Engineer: The target is large ribosomal subunit protein uL22 from Chloroflexota: MEVKASTTYASISAQKLRLVCDTVRGMNADKALAVLEFMPKKGAGIIHKTLTSAIANAVNNFDLDRETLVIKTIYADGGPMLKRFKAGARGRYKPRLRRTSHLTIVLSDDTAQ

The starting antibody Fv, numbered sequentially along each of its heavy (HC) and light (LC) chains, is: VH: QVQLQESGPGLVKPSETLSLTCTVSGFSVSLGAWHWVRQAPGKGLEWLGVIFPDGKTYYNTPFTSRLTISVDTSKNQFSLKLSSVTAADTAVYYCARGQDRSFAHWGQGTLVTVSS VL: EIVLTQSPDFQSVTPKEKVTITCRASQSVRRRLHWYQQKPDQSPKLLIKHASTLESGIPSRFSGSGSGTDFTLTINSLEAEDAATYYCQQSYDYPYTFGQGTKLEIK

The predicted pose of the binder on its target:
Amino acid sequence: MEVKASTTYASISAQKLRLVCDTVRGMNADKALAVLEFMPKKGAGIIHKTLTSAIANAVNNFDLDRETLVIKTIYADGGPMLKRFKAGARGRYKPRLRRTSHLTIVLSDDTAQ
Amino acid sequence: QVQLQESGPGLVKPSETLSLTCTVSGFSVSLGAWHWVRQAPGKGLEWLGVIFPDGKTYYNTPFTSRLTISVDTSKNQFSLKLSSVTAADTAVYYCARGQDRSFAHWGQGTLVTVSS
Amino acid sequence: EIVLTQSPDFQSVTPKEKVTITCRASQSVRRRLHWYQQKPDQSPKLLIKHASTLESGIPSRFSGSGSGTDFTLTINSLEAEDAATYYCQQSYDYPYTFGQGTKLEIK
């Protein structure tokens, strides 16, 4: 039994988010929460929030074993770019592209280790 | 606080369908793992099956052809149907919520007697 | 299917004594073994989850130990209210199964 959670349109590039995903992949879920709390990165906060929801769902709604719950899969996909530009200055302006990403976390308490 | 209460007929004739309902209070039936467990008089506990929020079910092997567990979200209930009953199906039937792979919340149980 | 075998089936016990009940699984259930207490005409009550974790509200005289195939429920100082039937239950694999039960009575 696996439980999936996702966050769409996160205000961070997929590349930046993947660095944090790699740190916690395969980790015990509660241990991962502790590690993420001490990371001074925006991606750690996004993953921590999504993971907290995913753990509650897995344990309370899908009857999974909290103590042995692990991050089986975690990845980030590229989302749409948001354009920002300012027309206040006379003359030229440069659009700013803000990347978004989609985070997916899969939890399981059924590990084949 | 989650509370569970079984209801249904106490007497069922052989070969008919046993039908029970568990009413859930203090939690949404659409979000839980809902189990049925029974106990024949003077006997031990027997797990019957579970339904999950995604609609997946698992049934104990002897019941796979006779047992249906379903959810009614409008009434905040889940139910058991056991077809083709015999005297061997006489038992107290419990509903339970699965949480952390264990059963902390049980209904009070309802006796169902299968008799001619 | 994972068979759970409890020992003993029945035990008559003097108050204040230590009681030990065992549960043996036919294959490893890791730590996914739980203990329930059932008094006459009542639903089962969760005592111990995941082999050794005491459920909230359960007196500290109850304890559990073991992993894999061999598990133990211990009552360190039996009280009169502990007269009941005790069941182990595994949640490692479907179907979930219970032990046959151990009935404790007060001498």

Analyst: All structures and binding outcomes here are computed, not measured.

Engineer: The first round is HC R97N + LC R30N. HC R97 hydrogen-bonds to the backbone of target N60, and LC R30 grazes target T111. Should I prioritize this pair?

Analyst: No, predicted binding falls sharply, so the starting design remains our template. No reliable binding arrangement emerges. Asparagine may be too short to reach target N60, but the two substitutions' effects cannot be separated.

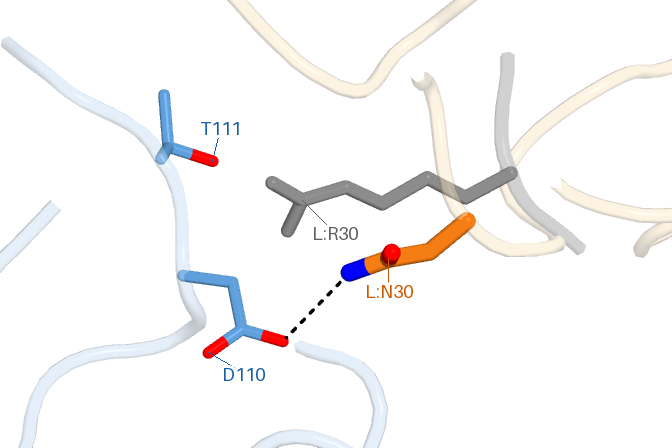
LC R30N beside target D110 and T111, with the old side chain gray, the new one orange and target residues blue. These views use one predicted model apiece and draw its polar contacts as dashes; the text follows the consensus of the predictions, so the two can differ.

Engineer: HC F52 rests against target M1 and F62. Does HC F52W enhance binding?

Analyst: No, it greatly reduces predicted binding, and the antibody's placement becomes uncertain. The larger indole probably does not fit where the phenyl ring sits.

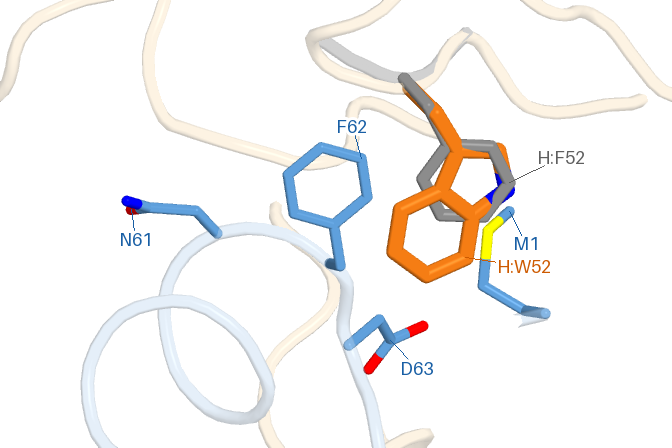
HC F52W overlaid on the template's pose, with target M1, N61, F62 and D63.

Engineer: HC G98 lightly touches target N60 and D63. Can you help me understand how HC G98N affects recognition?

Analyst: Predicted recognition suffers badly. There is no dependable pose to inspect, but the base of HC's third binding loop may need glycine's small size or backbone freedom.

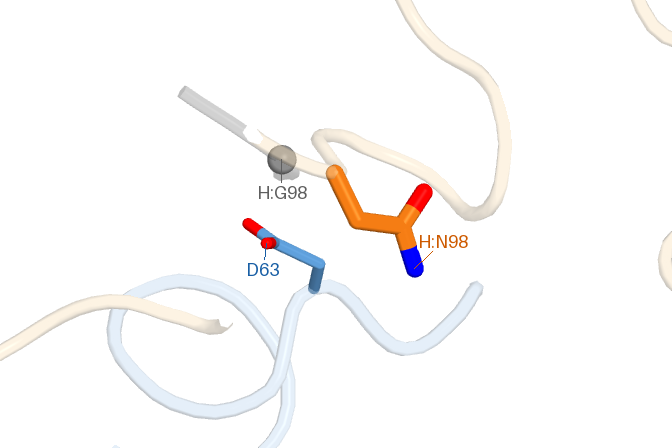
HC G98N with target D63.

Engineer: HC L31 brushes target N60 and N61, and HC D54 brushes target F62. How would binding shift with HC L31T + HC D54N?

Analyst: It is predicted to strengthen, and this becomes the template. HC T31 only grazes target N61, while HC N54 now lies against target F62. Removing a charge beside that aromatic ring may help, though either substitution could be responsible.

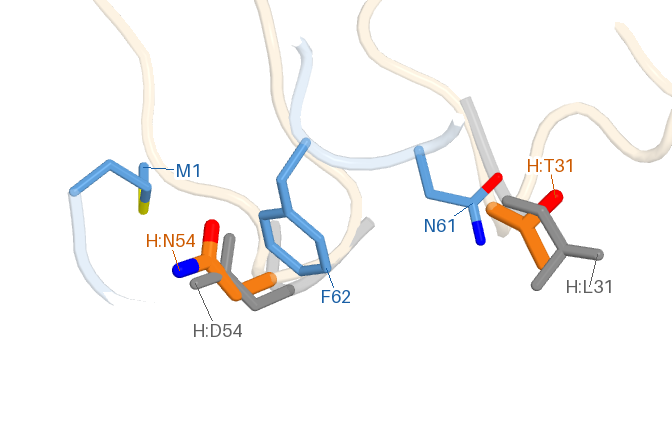
HC L31T + HC D54N with target M1, N61 and F62.

Engineer: Should I prioritize HC T31K, replacing the threonine that grazes target N61?

Analyst: Yes, predicted binding rises, and HC K31 joins the template. Lysine has the same marginal contact with target N61, so the contacts do not explain the gain.

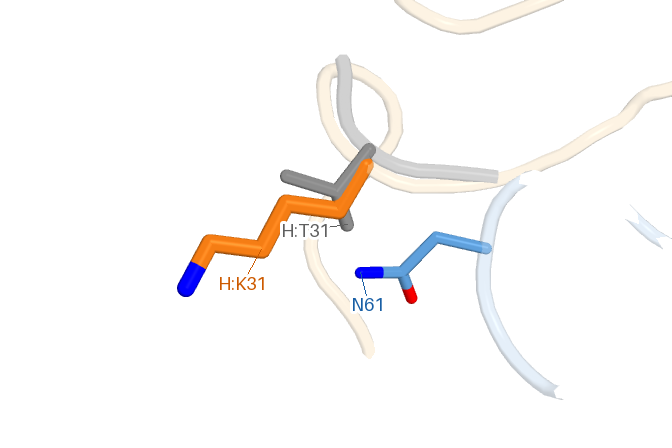
HC T31K with target N61.

Engineer: HC G32 skims target N61. HC D100 lies against target V59 and near the like-charged D65, with backbone-mediated hydrogen bonds to target V59, D63 and R66. Does HC G32Y + HC D100E enhance binding?

Analyst: No, modelled binding drops steeply, leaving no trustworthy pose. Tyrosine may crowd the glycine site, or glutamate's extra length may disrupt the hydrogen bonds.

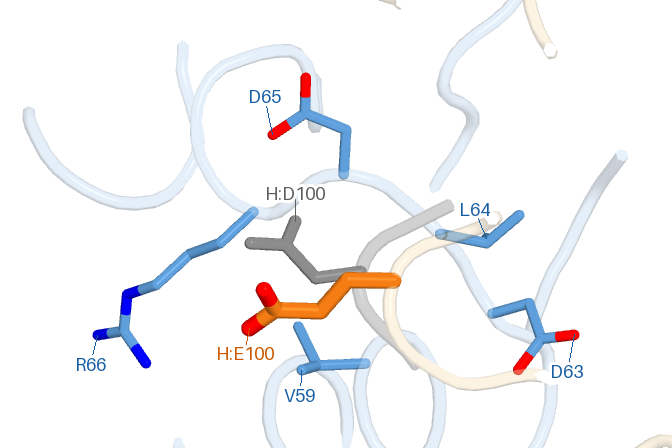
HC D100E with target V59, D63, L64, D65 and R66.

Engineer: What does HC F52Y do to recognition, given that ring's contact with target M1 and F62?

Analyst: Recognition is predicted to suffer. Tyrosine keeps both partners, but HC Q99 loses its hydrogen bonds to target N60 and D63. HC D100 trades a backbone bond with target V59 for one with D63, and HC R101 picks up target T111. As with tryptophan, added bulk seems unwelcome, here perhaps nudging the neighboring loop.

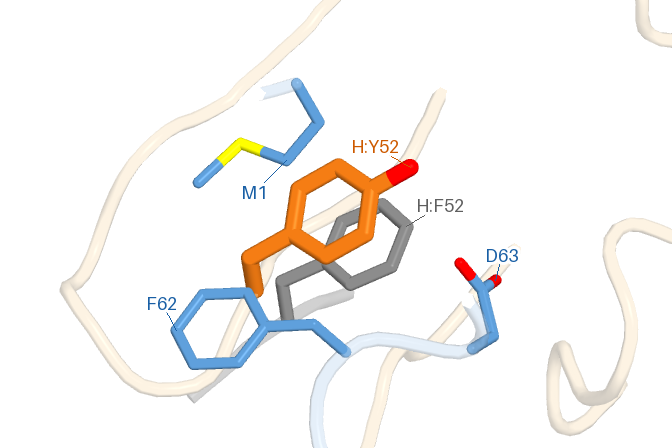
HC F52Y with target M1, F62 and D63.

Engineer: HC Y58 has no consistent target contact, while HC R97 bonds to the backbone of target N60. How would binding shift with HC Y58D + HC R97Y?

Analyst: It is expected to weaken greatly, and the complex is poorly defined. Losing the arginine is again a plausible cause, although HC Y58D could contribute.

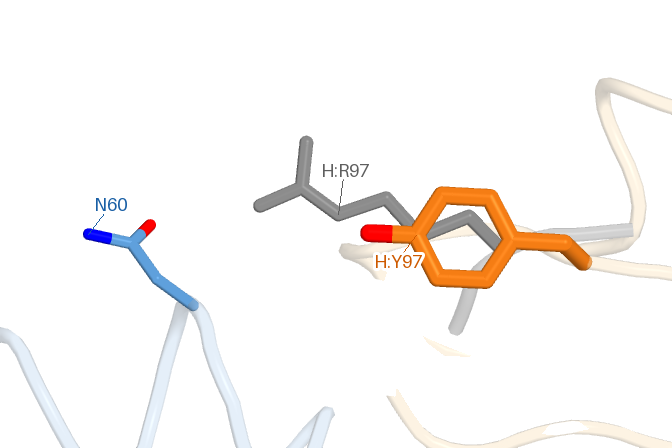
HC R97Y with target N60.

Engineer: HC R101 forms a salt bridge with target D109, lies along target L64 and D65, and bonds through its backbone to target D63. Should I prioritize HC R101Y?

Analyst: No, computed binding falls a long way. No convincing pose remains, plausibly because tyrosine cannot supply the positive charge that suits this acidic patch.

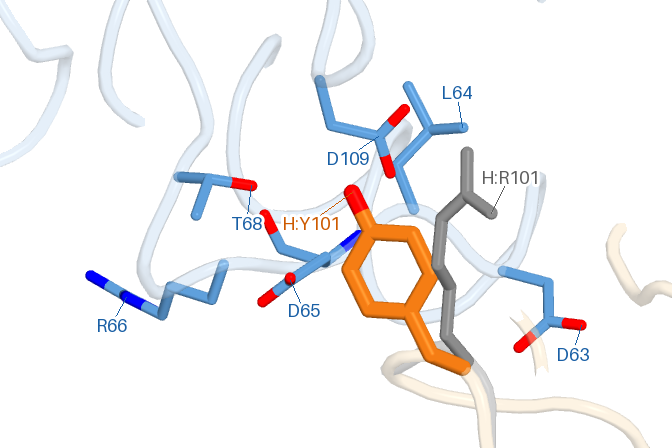
HC R101Y overlaid on the template's pose, with target D63, L64, D65, R66, T68 and D109.

Engineer: HC D100 still hydrogen-bonds with target V59, D63 and R66, close to the acidic target D65. Does HC D100F enhance binding?

Analyst: No, it severely reduces predicted binding, with no settled arrangement. Phenylalanine removes the like charge, but it is bulky and its ring cannot accept the hydrogen bond from target R66's backbone. Those costs probably outweigh any relief from repulsion.

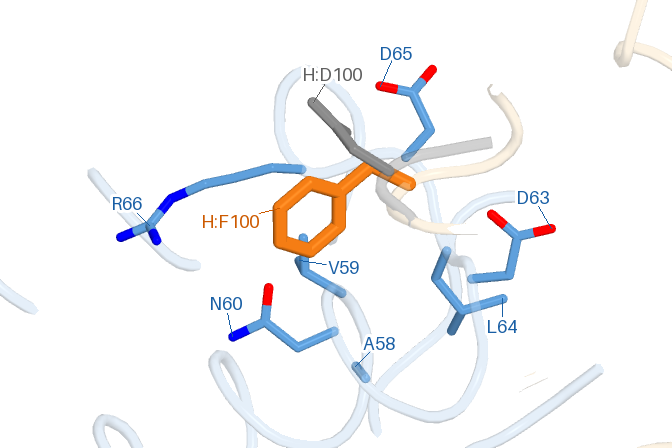
HC D100F overlaid on the template's pose, with target A58, V59, N60, D63, L64, D65 and R66.

Engineer: LC R31 leans on target E67 and forms a salt bridge with it. How does LC R31H affect recognition?

Analyst: Modelled recognition suffers greatly. Histidine instead contacts and hydrogen-bonds to target D65. Being shorter and mostly neutral, it seems a poor replacement for an arginine paired with glutamate.

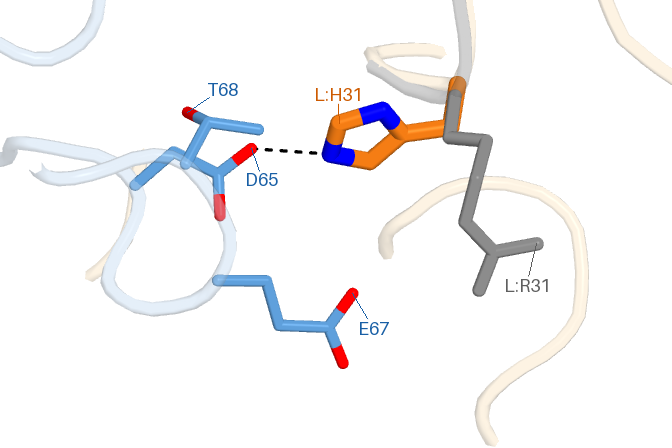
LC R31H with target D65, E67 and T68.

Engineer: HC K56 just reaches target M1. How would binding shift with HC K56I?

Analyst: It is predicted to stay about the same, so the template keeps lysine. Isoleucine makes fuller contact with target M1, but that extra nonpolar packing apparently adds little.

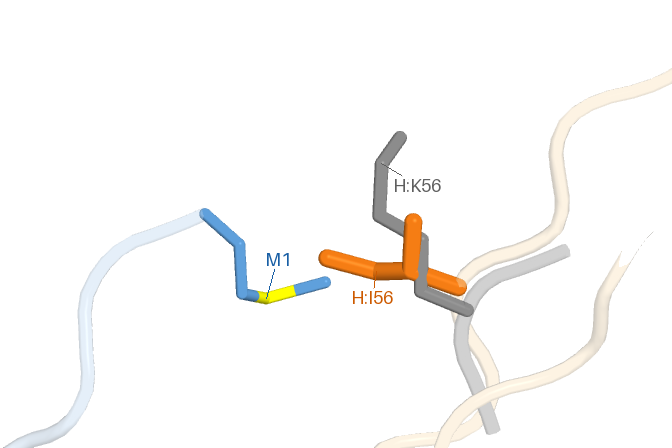
HC K56I with target M1.

Engineer: HC G32 makes faint contact with target N61, as HC G98 does with target N60 and D63. Should I prioritize HC G32Q + HC G98Y?

Analyst: No, predicted binding falls sharply, and the antibody cannot be placed reliably. Crowding at HC 98 would fit the earlier asparagine result, while HC G32Q's share is unknown.

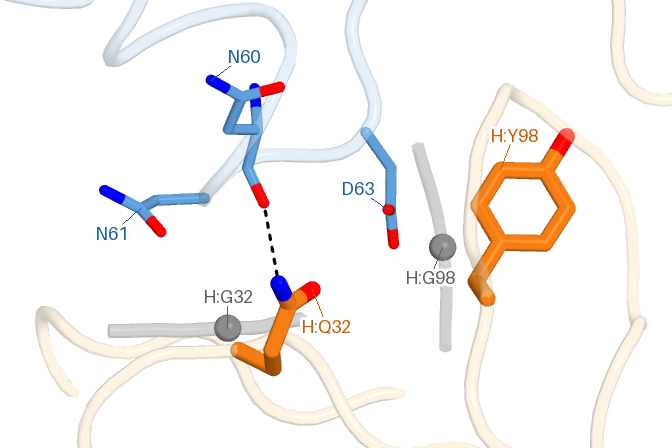
HC G32Q + HC G98Y with target N60, N61 and D63.

Engineer: HC A33 and target N61 hydrogen-bond backbone to backbone. Does HC A33S enhance binding?

Analyst: No, it reduces predicted binding. The pose moves, leaving serine scarcely touching target N61. HC H35 loses its hydrogen bond to target D63, and HC R97 and Q99 lose theirs to target N60. New contacts, including HC R97 with target N61 and HC D100 with target N60, apparently fail to compensate. The added hydroxyl may disturb the close backbone fit.

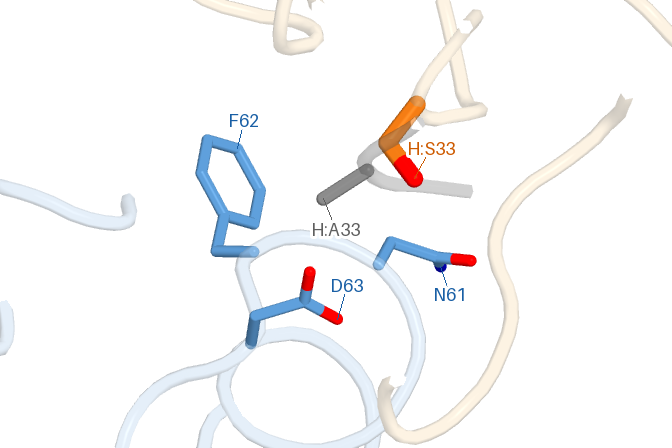
HC A33S with target N61, F62 and D63.

Engineer: What happens to recognition with HC R97G alone, replacing the arginine bonded to target N60's backbone?

Analyst: It suffers heavily in the prediction, and no credible pose emerges. This isolates the arginine: its long reach and hydrogen bond probably matter, consistent with both paired rounds that replace it.

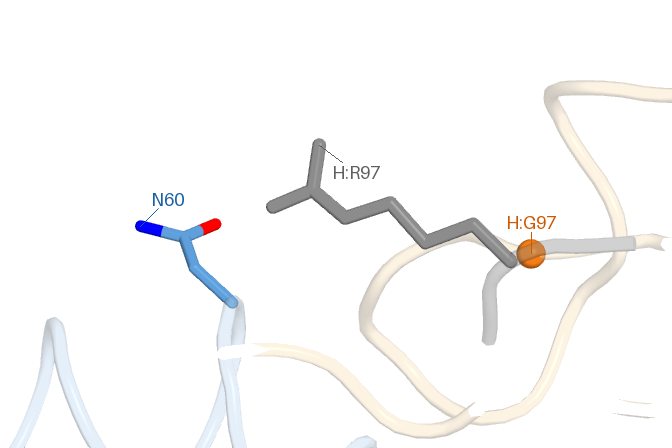
HC R97G overlaid on the template's pose, with target N60.

Engineer: HC H35 hydrogen-bonds to target D63. How would binding shift with HC H35F?

Analyst: It is predicted to strengthen, making this the template. Phenylalanine sits against target D63 without the hydrogen bond. It may fill the space better, though the contacts alone do not show why that trade pays.

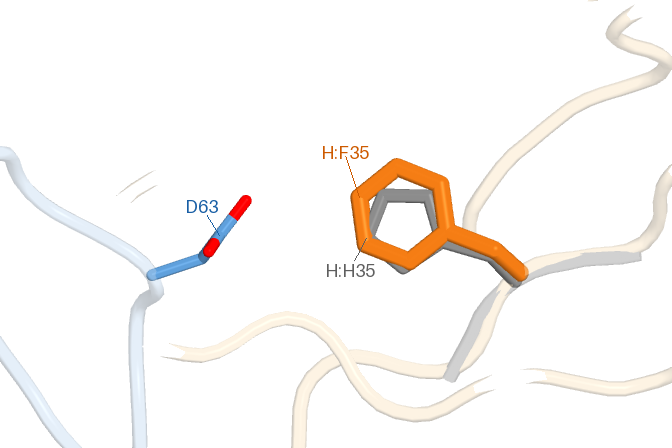
HC H35F with target D63.

Engineer: Which design is best overall?

Analyst: The one carrying HC L31K + HC H35F + HC D54N. Its predicted binding is far better than the starting design's, with moderate confidence in the modelled interface: VH: QVQLQESGPGLVKPSETLSLTCTVSGFSVSKGAWFWVRQAPGKGLEWLGVIFPNGKTYYNTPFTSRLTISVDTSKNQFSLKLSSVTAADTAVYYCARGQDRSFAHWGQGTLVTVSS VL: EIVLTQSPDFQSVTPKEKVTITCRASQSVRRRLHWYQQKPDQSPKLLIKHASTLESGIPSRFSGSGSGTDFTLTINSLEAEDAATYYCQQSYDYPYTFGQGTKLEIK

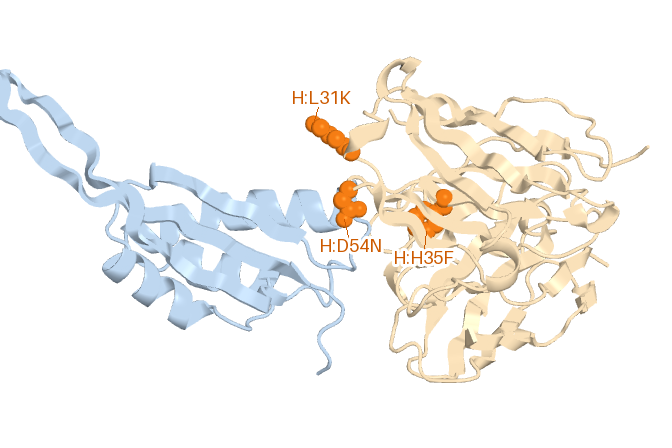
The whole final complex, target pale blue and binder pale orange, with side chains that differ from the start as orange spheres.

Engineer: What does this target want from a binder?

Analyst: The predictions favor a close, hydrogen-bonded fit along target V59 to R66. That means a long donor at HC R97, glycine at HC 98, a polar amide at HC Q99, a short acceptor at HC D100, and a small HC A33 whose backbone meets target N61.

They also favor arginines facing the target's acids: HC R101 with target D109, LC R31 with target E67, and LC R32 with target D65 and D109. The roles of HC Q99 and LC R32 rest on modelled contacts alone.

Phenylalanine is preferred at HC 35, against target D63, and at HC 52, against target M1 and F62. Lysine is favored over threonine at HC 31, while the support for neutral HC N54 comes only from a paired substitution. The predictions argue against enlarging HC A33, F52 or G98, putting a bulky ring at HC 100, or giving up the arginines at HC 97, HC 101 and LC 31.